The target is the bacterial iron donor protein CyaY.

Target sequence: MSSEGISERDFERAADDTLRLLERALDGVDGLEVDLQMGVLTVEFGDGTKYVINSHRAARQIWMAAERTAWHFDPREGGARWQASKDGAELWTTVEGVLSRKLGSPVELPR

Starting minibinder sequence: SDYENLEAYALILYNKDTGETYFFLVFRDKKQPKKGIFYADKDDLKEIKKILKEWKNIKIMLIKLI

A model of the two together, with the target as the first chain:
């Protein structure tokens, strides 16, 4: 089986690891509250809005909703990196961008 | 101004039996509230209806993005 067909178990482990790393990184950012439950990571802001990042088992993607946009990220390198299928946007850079715009100041997440 | 009037939400469908999750990007125009919500992709409503028919135990969440 080619590496393009990441197994469900390998996907679930890689996605879970990524979401947990994101949760930890986000926990250090002022101006938001982060929570991860059942594969759904939510980021809540003081105005009551939230951004959502979750694993999508059937598609083997990480999905993200923020602002007026949604992204579908494919695993690369066995889930070491995640890139949007549409435009190649990298997951962590995309999260930094939406947070920087929302909070009004640069956000750089520790990797 | 039209862009500023759009509220955006993530509609999340969660399968309580399998843990499978879908979300859909939906919009509401604050200046035209009686028009209701509309979907980012024209095929989304069809997919939502299919999921609602097929899944026995579903949790539905609507999360405001902006």
């Amino acid at each position: 089986m080619s590496s393009e067909g990441i197994s469900e178990r390998d996907f679930e482990r890689a996605a879970d690891d990524t979401l947990r790393l994101l949760e930890r990184a986000l926990d250090g950012v002022d101006g938001l509250e982060v929570d991860l439950q059942m594969g759904v990571l939510t980021v809540e802001f003081g105005d009551g809005t939230k951004y959502v990042i979750n694993s999508h088992r059937a598609a083997r993607q990480i999905w993200m909703a923020a602002e007026r946009t949604a992204w579908h990220f494919d695993p690369r390198e066995g889930g070491a990196r995640w890139q949007a299928s549409k435009d190649g946007a990298e997951l962590w850079t995309t999260v930094e961008g939406v947070l920087s715009r929302k909070l009004g100041s640069p956000v750089e997440l520790p990797r | 101004s039209d862009y500023e009037n759009l509220e955006a939400y993530a509609l999340i469908l969660y399968n309580k039996d399998t843990g499978e999750t879908y979300f859909f990007l939906v919009f509401r125009d604050k200046k035209q509230p009686k028009k209701g919500i509309f979907y980012a992709d024209k095929d989304d409503l069809k997919e939502i209806k299919k999921i609602l028919k097929e899944w026995k135990n579903i949790k539905i969440m609507l999360i405001k993005l902006i």

Every structure and every change in binding described here is computed, and none has been confirmed by measurement.

## Positions 6 and 22

Does a binder with L to V at position 6 and Y to L at position 22 hold the target more weakly or more strongly? More weakly, by prediction. Binder V6 keeps the backbone hydrogen bond to target R68, and L22 still rests against target H56, but binder F23 loses touch with target A70. Either edit could be responsible. The starting design remains the incumbent, our best so far.

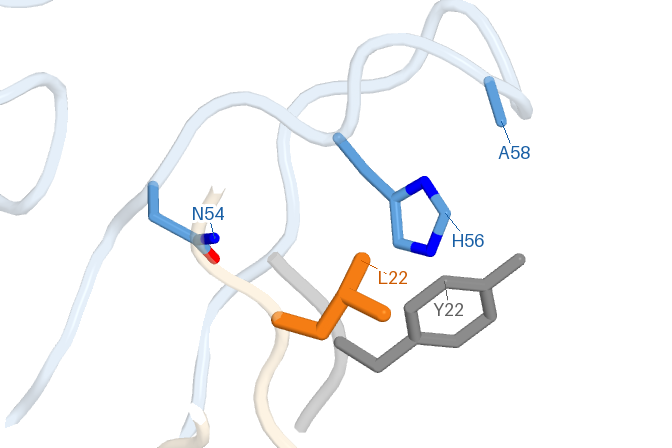
Y to L at position 22, with the old side chain gray, the new one orange, and target N54, H56 and A58 blue. The close-ups each come from a single predicted structure, whose polar contacts are dashed; some don't hold up in repeat predictions, and the text doesn't count them.

## Position 64

Does K to Y at position 64 impair binding? Yes, predicted binding is severely impaired. Binder K64, on the third strand, lies against target T49 and forms a backbone-to-backbone hydrogen bond with target K50. Tyrosine could in principle make that bond too, but the variant cannot be placed reliably, so the contacts offer no explanation.

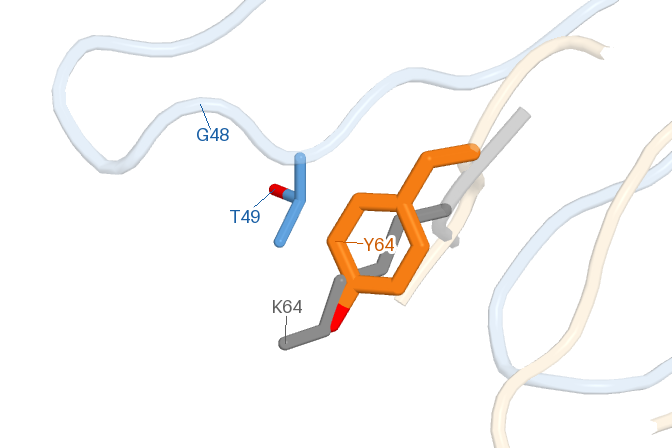
K to Y at position 64, beside target G48 and T49.

## Position 65

What does L to F at position 65 do to binding? It greatly weakens it in the model, leaving no trustworthy bound arrangement. The incumbent's L65 reaches from the third strand to target A65. Phenylalanine is also hydrophobic, so the likelier problem is a ring too large and rigid for the space.

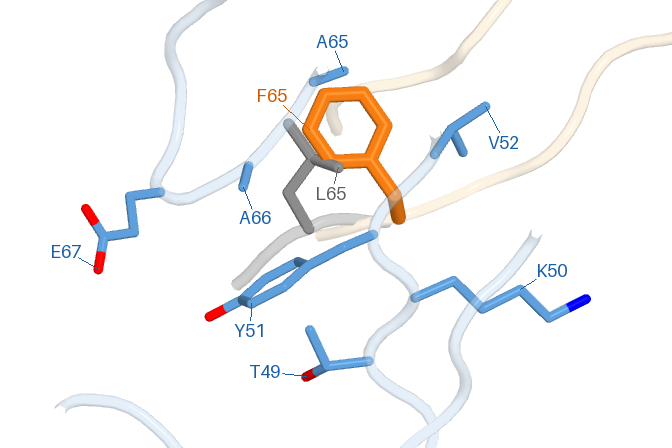
L to F at position 65, among target residues including Y51, V52 and A65.

## Positions 20 and 25

Do E to R at position 20 and L to A at position 25 leave binding unchanged? No, predicted binding falls sharply, and the binder's placement becomes uncertain. On the incumbent's second strand, E20 grazes target R57 and A58, while L25 sits against target T69. Arginine may repel target R57, and alanine may leave a gap, but we cannot separate the two effects.

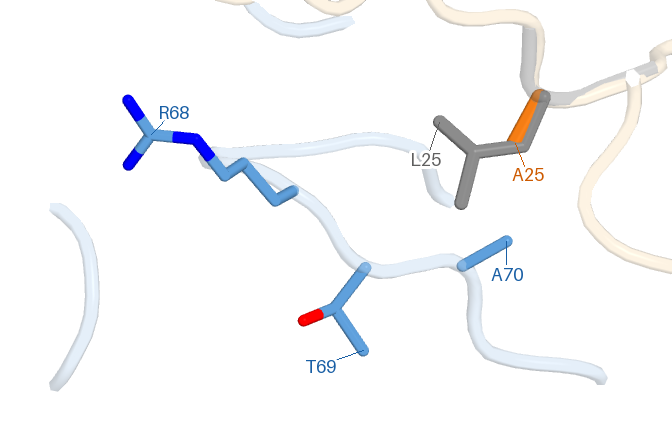
L to A at position 25, with the variant superimposed on the incumbent's pose near target R68, T69 and A70.

## Positions 22 and 65

Do Y to S at position 22 and L to W at position 65 reduce affinity? Yes, computed affinity drops a long way, with no dependable complex. Serine removes the ring that meets target H56, and tryptophan adds bulk where leucine meets target A65. Crowding would agree with the phenylalanine result, though either edit may contribute.

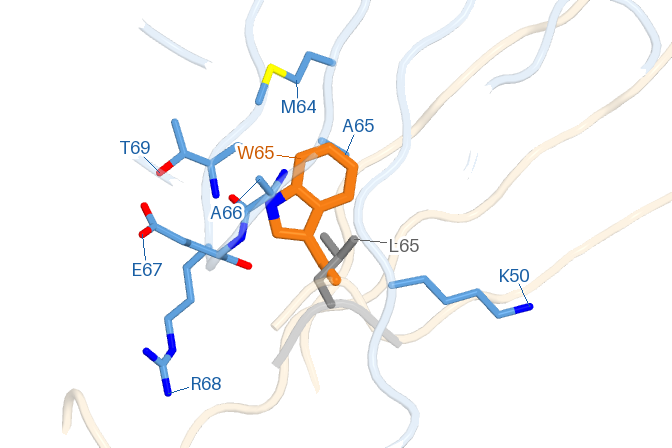
L to W at position 65, overlaid on the incumbent's pose near target M64, A65, A66 and E67.

## Position 25

Does L to V at position 25 weaken or strengthen the association? It is predicted to weaken it greatly, and no convincing binding mode emerges. Binder L25 contacts target T69. Valine is shorter and branches closer to the backbone, so it probably cannot fill the same space. Keeping a side chain hydrophobic does not guarantee a fit.

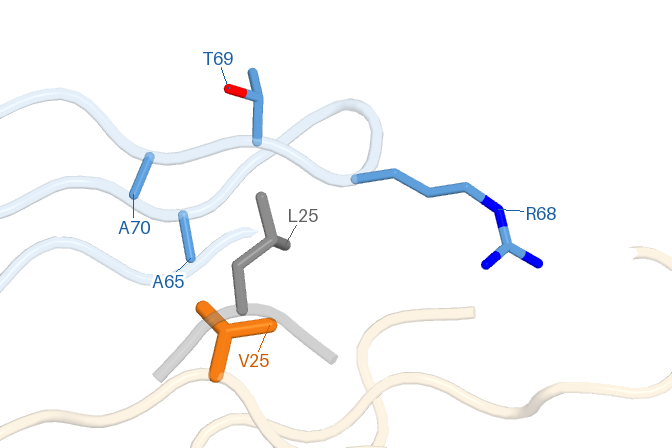
L to V at position 25, with target A65, R68, T69 and A70.

## Positions 3 and 10

Do Y to W at position 3 and A to Y at position 10 impair binding? Yes, modelled binding suffers badly, and the geometry is left unresolved. The incumbent's loop residue Y3 holds target R68 through packing and a backbone hydrogen bond, while A10, on the first strand, only brushes target A65. Larger rings might disturb the first site or overfill the second.

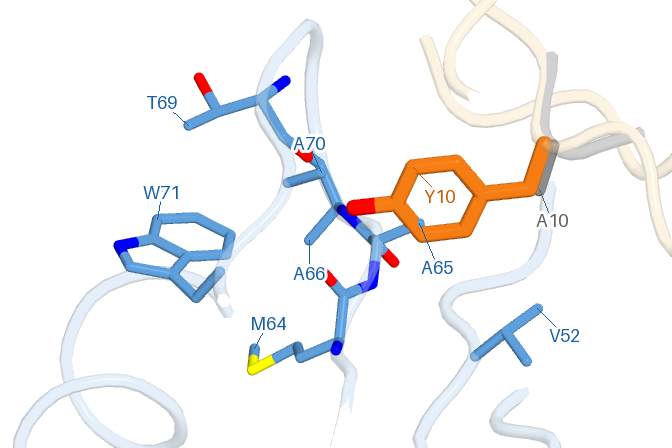
A to Y at position 10, superimposed on the incumbent's pose near target V52, A65, A70 and W71.

## Position 22

What does Y to D at position 22 do to binding? It weakens predicted binding. The binder's tyrosine lies against target H56, which the short aspartate hardly reaches, and binder F27 also loses its contact with target R68. This single edit suggests that the ring's broad surface is useful here.

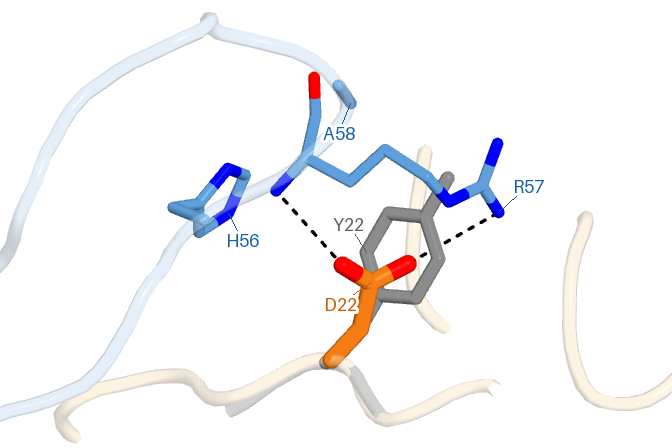
Y to D at position 22, with the old binder overlaid on the new pose beside target H56, R57 and A58.

## Position 12

Does I to L at position 12 leave binding unchanged? No, predicted binding goes up. On the binder's first strand, isoleucine touches target V52, whereas leucine touches target V40. The two side chains are equal in size, so moving the branch point presumably gives a better fit to this hydrophobic patch. This variant becomes the incumbent.

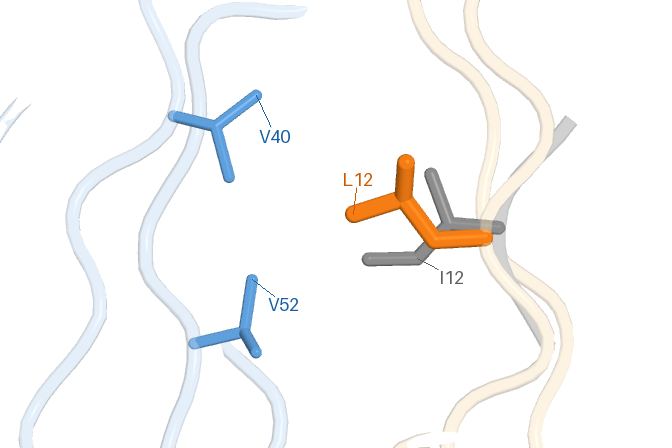
I to L at position 12, with target V40 and V52.

## Positions 25 and 66

Do L to K at position 25 and I to L at position 66 reduce affinity? Yes, expected affinity is far lower, and the binder finds no reliable seat. The incumbent's L25 contacts target R68 and T69, and its terminal I66 contacts target E67 and R68. Lysine may bring an unwelcome positive charge near that arginine, although the altered shape at position 66 could also matter.

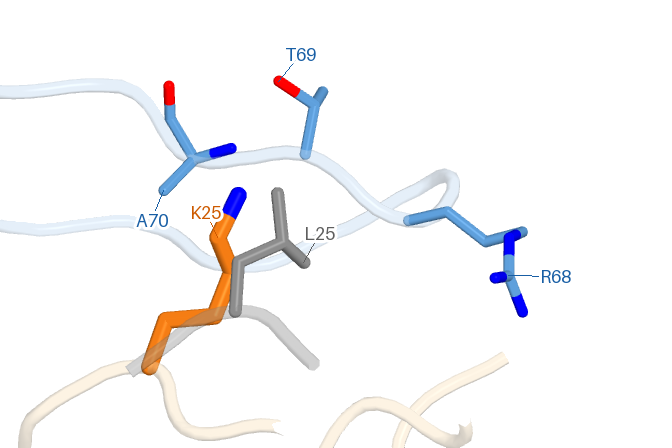
L to K at position 25, near target R68, T69 and A70.

## Positions 63 and 66

Do I to W at position 63 and I to N at position 66 weaken or strengthen the association? They weaken it, by prediction. Binder W63, on the third strand, keeps target K50 and V52 and adds T42, but N66 only skims target T49, E67 and R68, giving up isoleucine's packing.

Elsewhere, binder E20, T21 and L65 gain interactions with target R57, N54 and Y51, respectively, while binder L12, T18 and F23 lose theirs with target V40, R57 and A70. The losses apparently outweigh the gains.

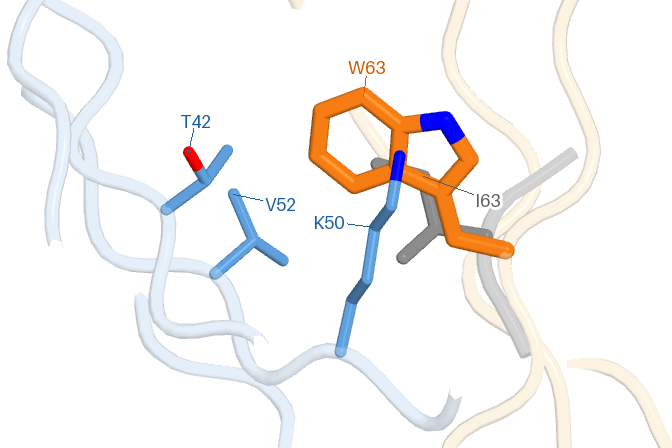
I to W at position 63, with target T42, K50 and V52.

## Position 63

Does I to L at position 63 impair binding? No, predicted binding is about the same. Leucine covers target K50 and V52 as isoleucine does, suggesting some tolerance of shape here. Binder L65 gains contact with target Y51 without evident benefit, and the incumbent stays.

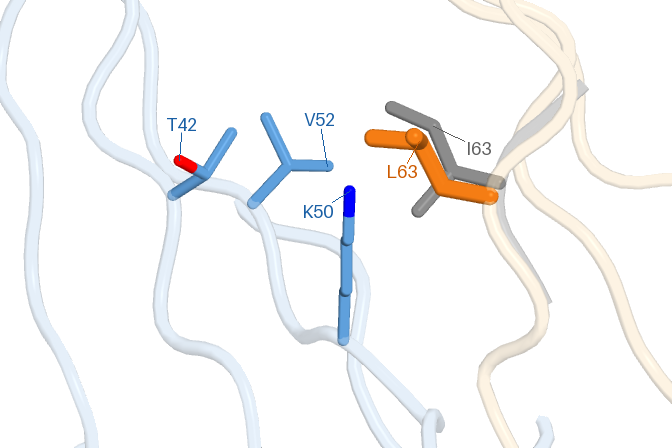
I to L at position 63, beside target T42, K50 and V52.

## Position 4

What does E to Q at position 4 do to binding? Nothing notable, as computed binding holds steady. In this binder loop, both residues make only glancing contact with target R68, so the charge seems to matter little. Binder K64 picks up target T49 while L12 loses target V40. The edit is not kept.

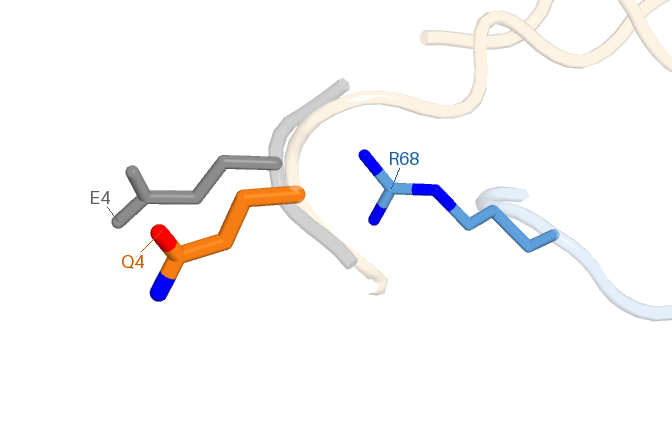
E to Q at position 4, near target R68.

## Positions 14 and 66

Do Y to W at position 14 and I to W at position 66 leave binding unchanged? No, it drops steeply in the prediction, which yields no credible complex. The incumbent's Y14, on the first strand, leans on target M38, and I66 on target E67 and R68. Tryptophan may be too bulky at either site, but we cannot tell which.

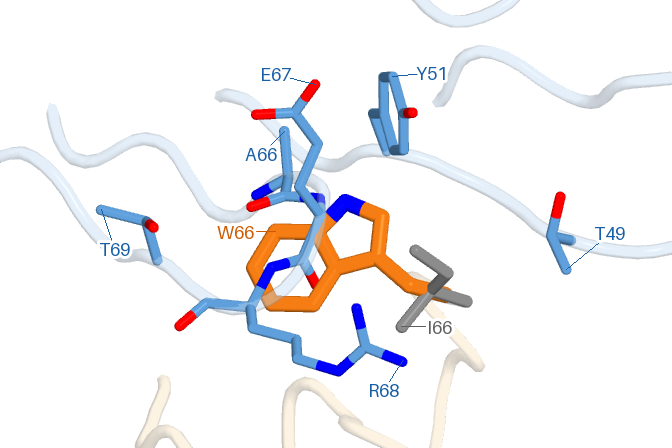
I to W at position 66, overlaid on the incumbent's pose near target T49, Y51, E67 and R68.

## Positions 25 and 27

Do L to F at position 25 and F to I at position 27 reduce affinity? Yes, predicted affinity is much reduced, with the binder's position in doubt. Between them, the incumbent's L25 and F27 cover target R68 and T69. Moving the ring along the second strand preserves the overall hydrophobicity, so the loss probably reflects shape.

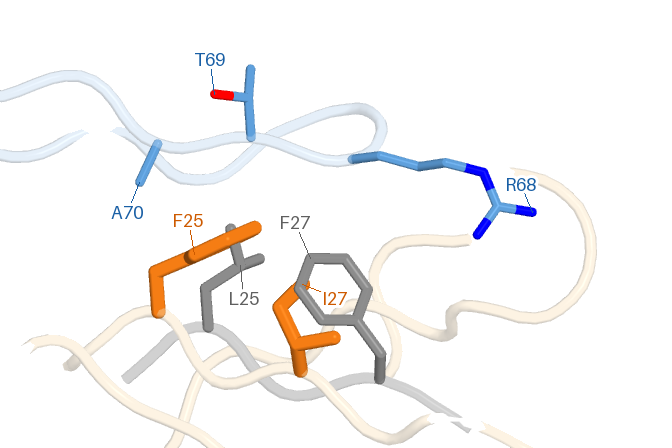
L to F at position 25 and F to I at position 27, with target R68, T69 and A70.

## Position 64 again

Does K to Y at position 64 weaken or strengthen the association now that the binder carries L12? It weakens the modelled association, though this time we have a structure to read. Binder Y64 keeps the backbone bond to target K50 and adds packing against target T49, while F23 loses target A70. A local gain may come at a cost elsewhere.

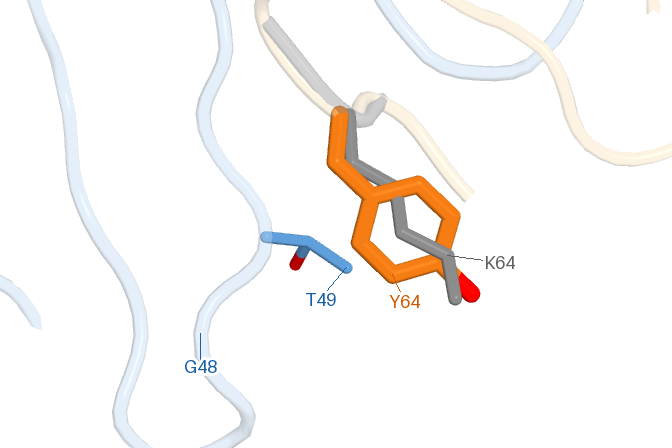
K to Y at position 64, next to target G48 and T49.

## Positions 20 and 63

Do E to D at position 20 and I to F at position 63 impair binding? No, they improve predicted binding. Where binder E20 scarcely meets target R57, the shorter D20 forms a salt bridge. Binder F63 retains target K50 and V52 and extends to T42. Binder T21 also gains hydrogen bonds to target N54, S55 and H56. Charge pairing and broader packing may both help, and both edits enter the incumbent.

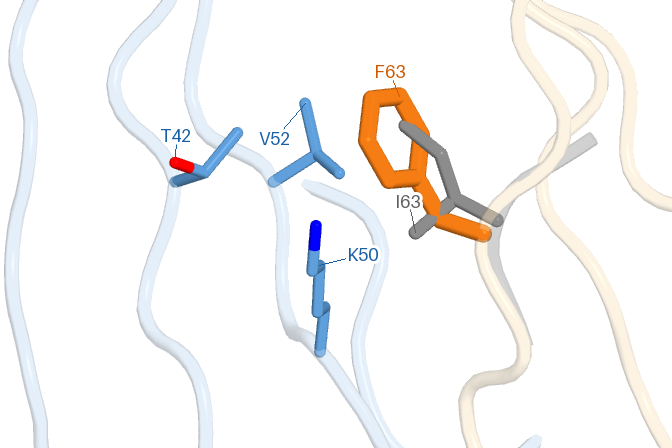
I to F at position 63, with target T42, K50 and V52.

## Positions 14 and 21

What do Y to R at position 14 and T to I at position 21 do to binding? They strengthen it in the model. Binder R14 lies against target M38 as tyrosine does, plausibly using its hydrocarbon stem. On the second strand, I21 trades threonine's hydrogen bonds to target N54, S55 and H56 for packing against target G39, V40 and N54. Burying that surface may be worth more than the bonds, but neither edit is tested alone. Both are carried forward.

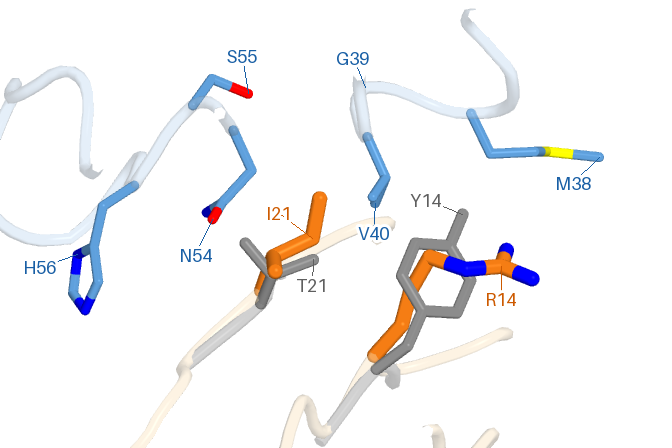
T to I at position 21 and Y to R at position 14, near target M38, G39, V40 and N54.

## Positions 4 and 66

Do E to I at position 4 and I to Y at position 66 leave binding unchanged? No, predicted binding falls a long way. The incumbent's E4 now has a backbone hydrogen bond to target R68, whereas I4 makes no lasting contact. Binder Y66 touches and hydrogen-bonds to target R68 but gives up target E67. Binder L6 also loses its bond to target R68, and I21 leaves target G39 and V40. The new bond seems a poor exchange for this wider loosening.

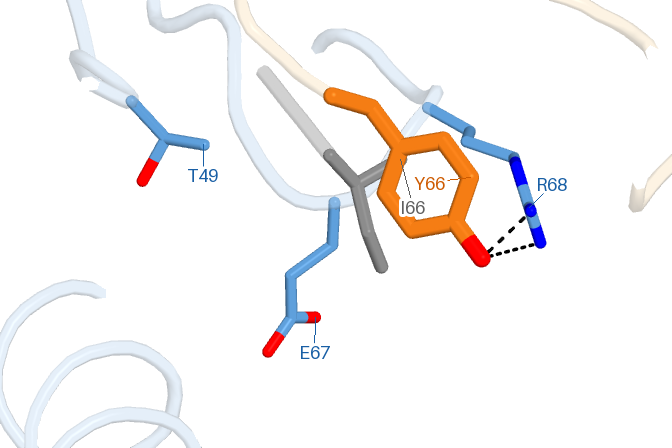
I to Y at position 66, with target T49, E67 and R68.

## What CyaY wants from a binder

The best design carries I to L at position 12, Y to R at position 14, E to D at position 20, T to I at position 21 and I to F at position 63. It is predicted to bind far better than the starting design.

Final sequence: SDYENLEAYALLLRNKDTGDIYFFLVFRDKKQPKKGIFYADKDDLKEIKKILKEWKNIKIMLFKLI

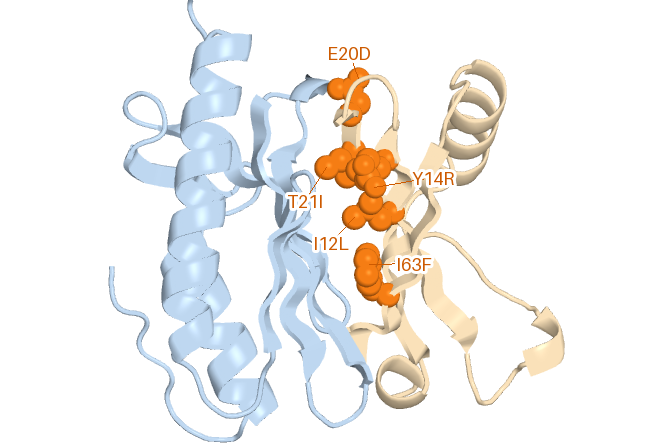
The final complex, with the target pale blue, the binder pale orange, and side chains that differ from the start as orange spheres.

The predictions favor closely fitted hydrophobic side chains over the target's strands: binder L12 and I21 at target V40, F63 across target T42, K50 and V52, and F23 over target W63, M64, A65 and A70. Leucine is preferred at binder positions 25 and 65, and lysine over tyrosine at position 64, whose backbone pairs with target K50.

Around this core, they favor binder Y22 against target H56, D20 paired with target R57, and R14 along target M38. Target R68 is held by backbone hydrogen bonds from binder Y3, E4 and L6, and by packing from Y3, A8, F27 and I66. Of the retained edits, only leucine at position 12 shows its benefit alone, while the others are supported as pairs.

The clearest things to avoid, by these predictions, are shortening binder L25, putting a ring at position 65 and replacing Y22 with a small polar residue. Paired edits also argue, less directly, against replacing I66 or disturbing the loop that holds target R68.